# Antibody Fv variants against small nuclear ribonucleoprotein E

Target, small nuclear ribonucleoprotein E (Bilateria): MAYRGQAQKVQKVMVQPINLIFRYLQNRSRIQVWLYEQVNMRIEGCIIGFDEYMNLVLDDAEEIHSKTKSRKQLGRIMLKGDNITLLQSVSN

Starting Fv, numbered sequentially along each chain: VH: QVQLVQSGAEVKKPGSSVKVSCKASGYTFTSADISWVRQAPGQGLEYLGYIVPEVIIPNYNEKFKGRVTITADKSTSTAYMELSSLRSEDTAVYYCARRDSSPSSGGNEDVWGQGTMVTVSS VL: DVVMTQSPLSLPVTLGQPASISCRSSQSVVDDGGNNRLNWFQQRPGQSPRRLIYKASNRDSGVPDRFSGSGSGTDFTLKISRVEAEDVGVYYCMQDMKLPDTFGQGTKLEIK

Structure prediction before any mutation:
Amino acid sequence: MAYRGQAQKVQKVMVQPINLIFRYLQNRSRIQVWLYEQVNMRIEGCIIGFDEYMNLVLDDAEEIHSKTKSRKQLGRIMLKGDNITLLQSVSN
Amino acid sequence: QVQLVQSGAEVKKPGSSVKVSCKASGYTFTSADISWVRQAPGQGLEYLGYIVPEVIIPNYNEKFKGRVTITADKSTSTAYMELSSLRSEDTAVYYCARRDSSPSSGGNEDVWGQGTMVTVSS
Amino acid sequence: DVVMTQSPLSLPVTLGQPASISCRSSQSVVDDGGNNRLNWFQQRPGQSPRRLIYKASNRDSGVPDRFSGSGSGTDFTLKISRVEAEDVGVYYCMQDMKLPDTFGQGTKLEIK
Repeated sequence: MAYRGQAQKVQKVMVQPINLIFRYLQNRSRIQVWLYEQVNMRIEGCIIGFDEYMNLVLDDAEEIHSKTKSRKQLGRIMLKGDNITLLQSVSN
Repeated sequence: QVQLVQSGAEVKKPGSSVKVSCKASGYTFTSADISWVRQAPGQGLEYLGYIVPEVIIPNYNEKFKGRVTITADKSTSTAYMELSSLRSEDTAVYYCARRDSSPSSGGNEDVWGQGTMVTVSS
Repeated sequence: DVVMTQSPLSLPVTLGQPASISCRSSQSVVDDGGNNRLNWFQQRPGQSPRRLIYKASNRDSGVPDRFSGSGSGTDFTLKISRVEAEDVGVYYCMQDMKLPDTFGQGTKLEIK
């Protein structure tokens, strides 16, 4: 097995554990969210709630377009958990 | 005018449950969150949790996880807090409060209900 | 949990004189936008709490200008420039940076 090899490495695109999402909520973290079949944009916002299906409520949300780098203000939104591929903290 | 009106005082025995209602009026119920805060006699304020009424998603203080349930009914513009397995130390005034959603204020409790006294005694 | 520590806990003040209440948090309450997530509430005897100050220094609508808030990071102060009889009550600081929201112990202001 090529351990340090790239063939076995876990990719960044994965469903996050519920306990990590809970820590984002507790810290009022601003997160970035990638959606299924959306390669040209992502959603950024402050997590204020989630449920056991990973439906998220984001506050001060923005739509970020990869090519233009433009940002569109969305305000408060809910994202359906089954559309989410990846969550990341903005600060790292 | 924005107003939160809570249900009346309750006297409960240890081990039972209490459900306090909070009826909102004077604003769009789903446009702001509802927090629950309690105050034991002669003591300070303690946060229980909140609910996002638009999608019925609650968030709880971990101290009360498993004993507190926060719900909302959009059709009646009413939020509820239920506390189970009551103990004498749960004797307190329970408040609901609207979380201000304006961009300038930063989203904390701007309108409070009148409070509901819950007395737990054997 | 973020611990909020107020001092003094009891504050007797002569009518017309200034009052000052300190609040210290166990960790920074500054959000990613640089806002101090520190709030002040007043609870008059027999009444529900009332918001006075949000984001450390912003007076809520209808709050007299004799109330002011200052500070940053972990150290905050509520000042009343001239105490009036209607200012009797308990004052609480509260942080809303990290869940759960937490309150200070309260400072009871009374006229001596």

All structures and outcomes described here were predicted computationally, and none was measured.

## Trial 1: light-chain R37G + L99W

Light-chain R37G + L99W scored far below the starting design. Originally, light-chain R37 in CDR-L1 lay near the similarly charged target R28. Light-chain L99 in CDR-L3 rested against target L25, Q26 and R28, with a main-chain hydrogen bond to Q26. The variant could not be placed reliably on the target, so its contacts were unknown. Tryptophan may have been too bulky, or glycine may have loosened CDR-L1, but the effects could not be separated. Neither mutation was kept.

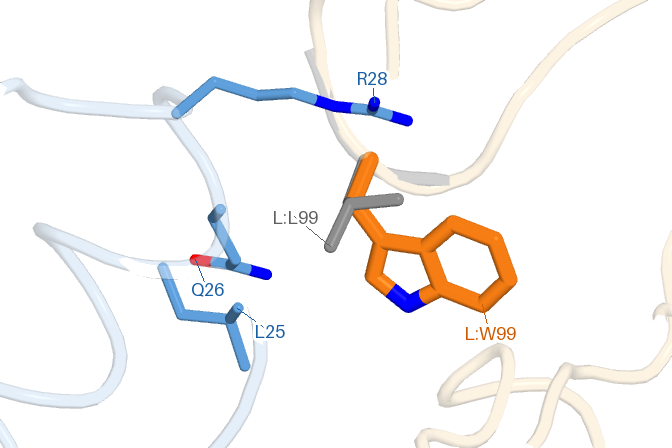
Light-chain L99W is overlaid on the earlier design's pose, with the old side chain in gray, the new one in orange, and target L25, Q26 and R28 in blue. These views use one predicted model apiece and draw its polar contacts as dashes; the discussion ignores those that don't recur across predictions.

## Trial 2: light-chain G33R

Light-chain G33R scored above the starting design and became the running best. The CDR-L1 glycine had made no consistent contact, whereas arginine formed salt bridges with target D60 and E62. Its long, positively charged side chain probably gained more from these carboxylates than it lost by approaching target R30. Elsewhere, light-chain D32 came to rest against target R30, and light-chain L99 lost its packing with target R28.

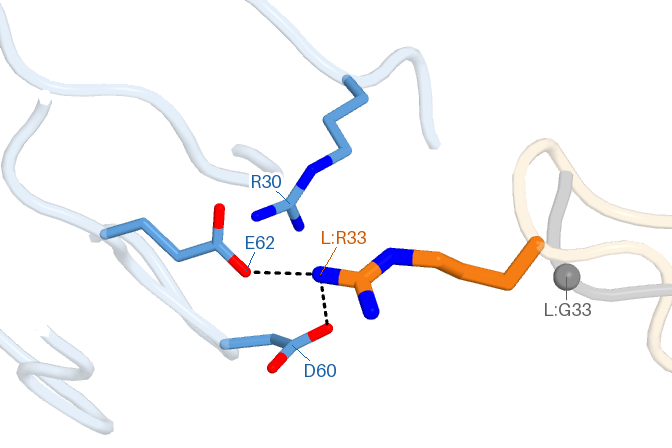
Light-chain G33R is shown with target R30, D60 and E62.

## Trial 3: light-chain L99M

With light-chain L99M, the design scored level with the running best. Methionine reproduced leucine's packing against target L25 and Q26 and kept the main-chain hydrogen bond, as might be expected of a flexible, nonpolar residue of similar size. Heavy-chain N59 gained a hydrogen bond to the backbone of target I48, and light-chain R33 packed against target R30, without evident benefit. Leucine was retained.

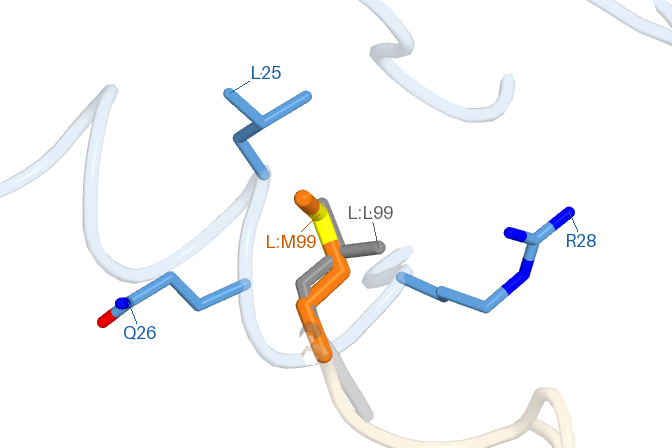
Light-chain L99M is shown beside target L25, Q26 and R28.

## Trial 4: heavy-chain V52I

Heavy-chain V52I, in CDR-H2, scored above the running best and was carried forward. Valine had only grazed target I48, V57 and R76, while isoleucine packed against I48 and V57, both nonpolar strand residues. The extra methylene group plausibly closed a small gap and buried more hydrophobic surface while preserving the branched shape. Light-chain R33 also gained packing against target R30.

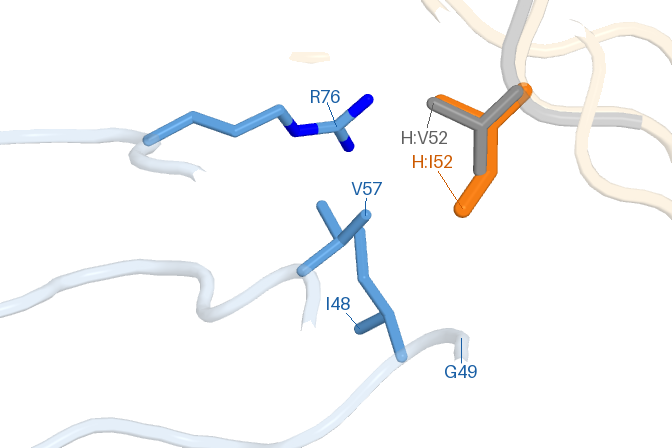
Heavy-chain V52I is shown with target I48, G49, V57 and R76.

## Trial 5: light-chain D101Y

The CDR-L3 mutation light-chain D101Y scored about the same as the running best. Aspartate's salt bridge with target R28 gave way to a hydrogen bond from tyrosine, and light-chain R37 and M97 gained packing against the same arginine. These contacts may have offset the lost charge pairing, suggesting that a negative charge was not essential here. The mutation was not adopted.

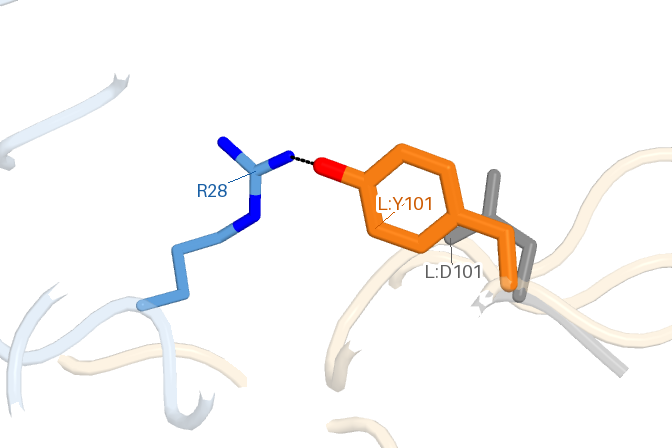
Light-chain D101Y is shown next to target R28.

## Trial 6: light-chain K98L

Light-chain K98L scored below the running best and was dropped. At this CDR-L3 position, lysine and leucine alike made only glancing contact with target Q26 and N27, so the contacts did not explain the result. One possibility was that lysine better suited a partly exposed site beside polar residues.

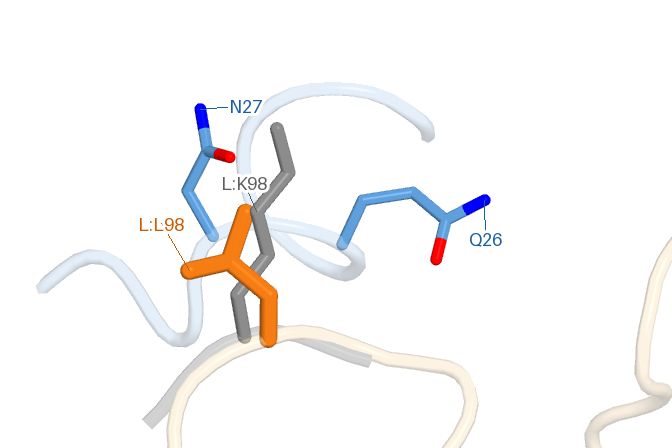
Light-chain K98L is shown with target Q26 and N27.

## Trial 7: heavy-chain I52L

The variant carrying heavy-chain I52L scored on a par with the running best. Leucine covered target I48 and V57 as isoleucine had, although light-chain R33 lost its packing against target R30. Taken with the valine comparison, this suggested that reaching the hydrophobic patch mattered more than where the side chain branched. Isoleucine stayed in place.

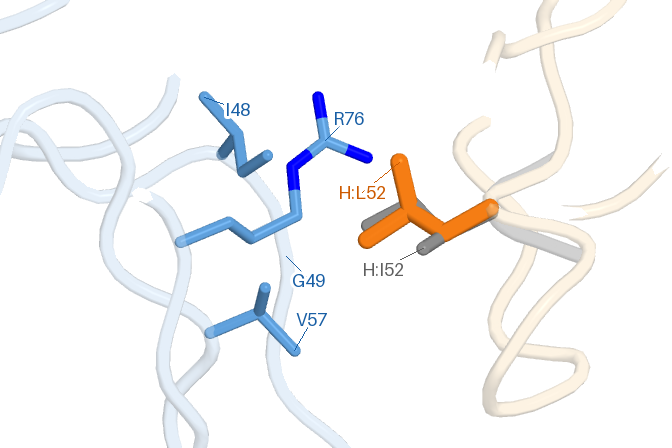
Heavy-chain I52L is shown among target I48, G49, V57 and R76.

## Trial 8: light-chain L99I

Light-chain L99I scored level with the running best and was not kept. Isoleucine maintained the packing against target L25 and Q26 and added contact with target R28. The hydrogen bond to target Q26, which used only main-chain atoms, also persisted. As with methionine, the site appeared to accept a medium-sized nonpolar residue of a different shape.

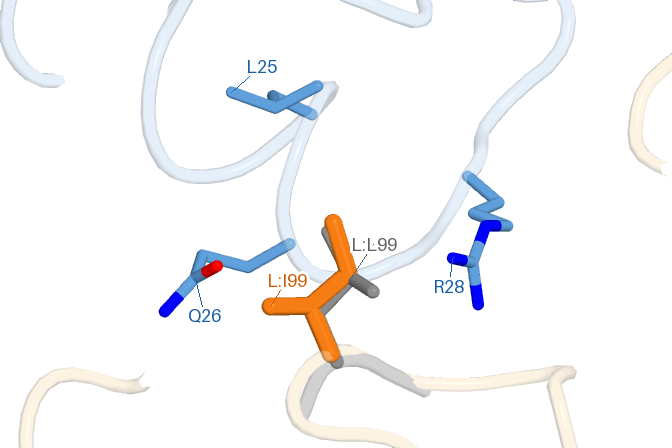
Light-chain L99I is shown with target L25, Q26 and R28.

## Trial 9: light-chain D32Q

Light-chain D32Q, in CDR-L1, scored neither above nor below the running best. Aspartate had formed a hydrogen bond with the backbone of target R30. The longer glutamine kept that bond, packed against the same residue and reached the backbone of target V90. An exposed hydrogen bond often just replaces one with water, which may explain why the extra reach brought no advantage. Aspartate was retained.

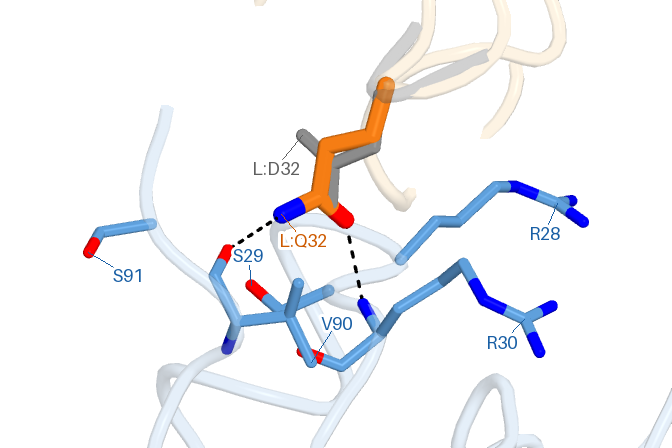
Light-chain D32Q is shown near target R28, S29, R30, V90 and S91.

## Trial 10: heavy-chain I57Y

With heavy-chain I57Y, the design scored below the running best. Both side chains lay against target G49 and F50, but with tyrosine in this CDR-H2 position, nearby heavy-chain V55 lost contact with target M78. The larger ring may have kept the loop from settling closely over the target's strands. The mutation was discarded.

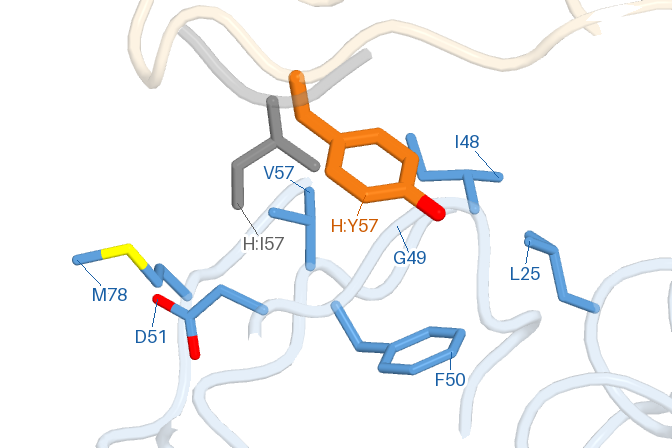
Heavy-chain I57Y is shown with surrounding target residues, including G49, F50 and M78.

## Trial 11: heavy-chain R99F

Heavy-chain R99F scored about the same as the running best and was not carried forward. The CDR-H3 arginine had sat close to target R28, a potentially repulsive pairing. Phenylalanine removed that charge but found no lasting contact of its own, while heavy-chain I57 gained packing against target D51. Relieving the apparent repulsion in this way was therefore not enough to improve predicted binding.

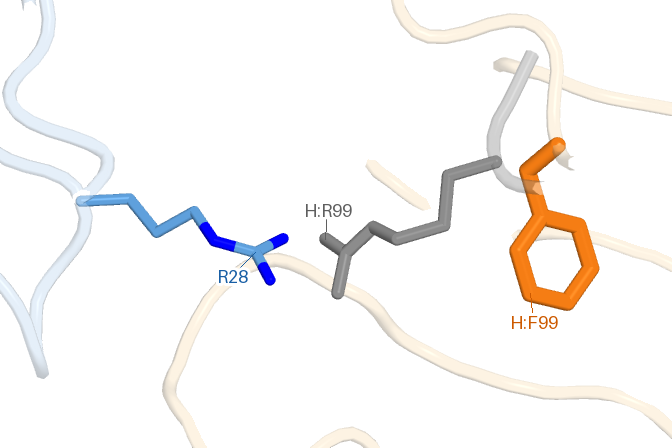
Heavy-chain R99F is shown beside target R28.

## Trial 12: heavy-chain Y50L + light-chain L99Y

Together, heavy-chain Y50L + light-chain L99Y scored below the running best. Heavy-chain Y50 in CDR-H2 had formed a hydrogen bond with the backbone of target I48, whereas leucine, shorter and without a hydroxyl group, made no stable contact. Light-chain Y99 kept the packing and main-chain hydrogen bond with target Q26 but lost target L25. Either loss could have contributed, and neither mutation was tested alone. Both were left out.

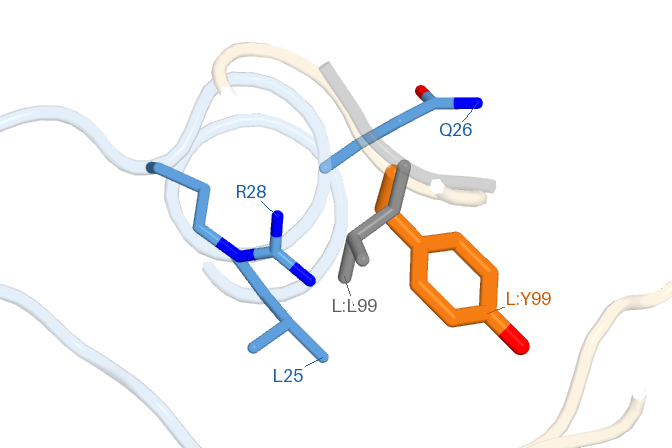
Light-chain L99Y is shown with target L25, Q26 and R28.

## Trial 13: heavy-chain D33E

Heavy-chain D33E, in CDR-H1, scored below the running best. Glutamate preserved aspartate's salt bridge with target R76, and heavy-chain I57 gained contact with target D51, so no lost interaction accounted for the result. The longer side chain may have needed a less favorable conformation to reach the same partner. Aspartate was kept.

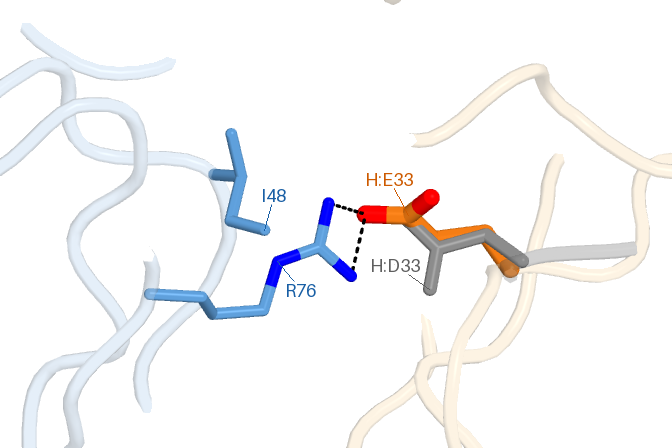
Heavy-chain D33E is shown alongside target I48 and R76.

## Trial 14: heavy-chain R99K + G107N

The CDR-H3 pair heavy-chain R99K + G107N scored above the running best and replaced it. Lysine, like arginine, left a positive charge near target R28. Asparagine formed a hydrogen bond with target D59, where glycine had had no regular partner. An amide donating to a carboxylate offered the more visible explanation, but the smaller lysine might also have helped, and the gain could be assigned only to the pair.

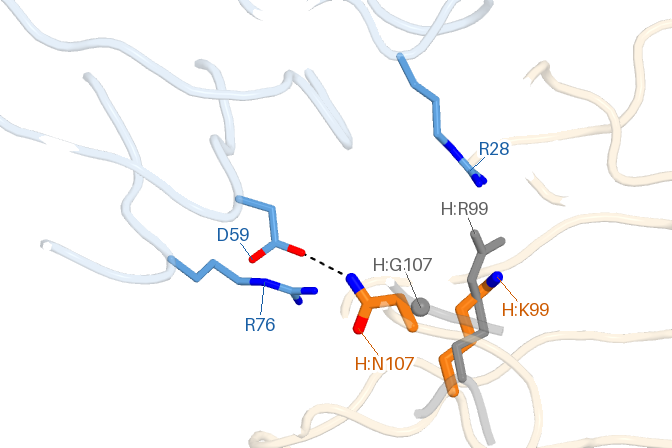
Heavy-chain R99K + G107N is shown with target R28, D59 and R76.

## Trial 15: light-chain D32Q

Repeated on the new background, light-chain D32Q scored level with the running best. Here aspartate packed against target R30 and formed hydrogen bonds with its backbone and with target S91. Glutamine kept the R30 contacts but exchanged the bond to S91 for one to the backbone of target V90. This appeared to be an even trade, and the mutation was not adopted.

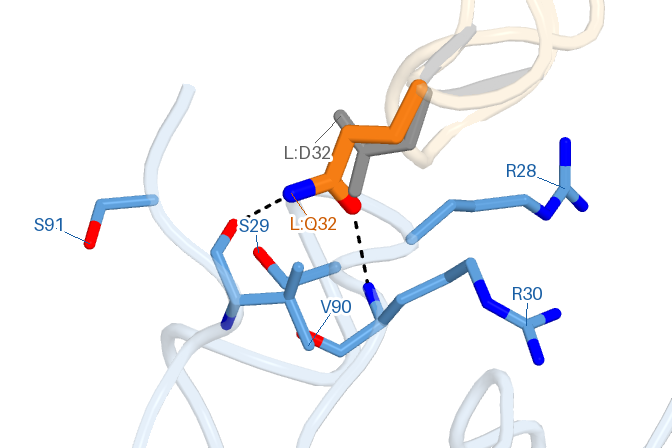
Light-chain D32Q is shown with target R28, S29, R30, V90 and S91.

## Light-chain G33R with heavy-chain V52I + R99K + G107N

The best design overall came from trial 14: VH: QVQLVQSGAEVKKPGSSVKVSCKASGYTFTSADISWVRQAPGQGLEYLGYIIPEVIIPNYNEKFKGRVTITADKSTSTAYMELSSLRSEDTAVYYCARKDSSPSSGNNEDVWGQGTMVTVSS VL: DVVMTQSPLSLPVTLGQPASISCRSSQSVVDDRGNNRLNWFQQRPGQSPRRLIYKASNRDSGVPDRFSGSGSGTDFTLKISRVEAEDVGVYYCMQDMKLPDTFGQGTKLEIK

It combined light-chain G33R with heavy-chain V52I + R99K + G107N and scored far above the starting design. Its interface was predicted with moderate confidence.

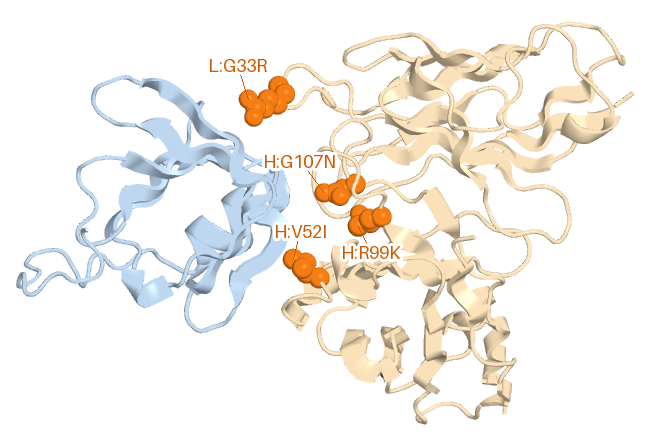
The whole complex is shown with the target in pale blue, the Fv in pale orange, and the side chains that differ from the starting design as orange spheres.

On the target's strands, the predictions favored aliphatic side chains of well-matched size. Isoleucine or leucine at heavy-chain 52 covered target I48 and V57, heavy-chain I57 lay over target G49 and F50, and heavy-chain V55 met target M78. Heavy-chain Y50 added a hydrogen bond to the backbone of target I48. At target helix residues L25 and Q26, light-chain 99 accepted leucine, methionine or isoleucine.

Around these patches, the predictions favored complementary polar groups: arginine at light-chain 33 for target D60 and E62, aspartate at heavy-chain 33 for target R76, and asparagine at heavy-chain 107 for target D59, the last tested only with heavy-chain K99. Target R28 was engaged by the backbone of light-chain D96 and by either aspartate or tyrosine at light-chain 101. Aspartate and glutamine served equally at light-chain 32, beside target R30.

The predictions disfavored the shorter valine at heavy-chain 52, the bulkier tyrosine at heavy-chain 57, the longer glutamate at heavy-chain 33 and leucine in place of light-chain K98. They also cautioned against aromatic residues at light-chain 99 and against losing heavy-chain Y50 or light-chain R37, although those mutations were seen only in pairs.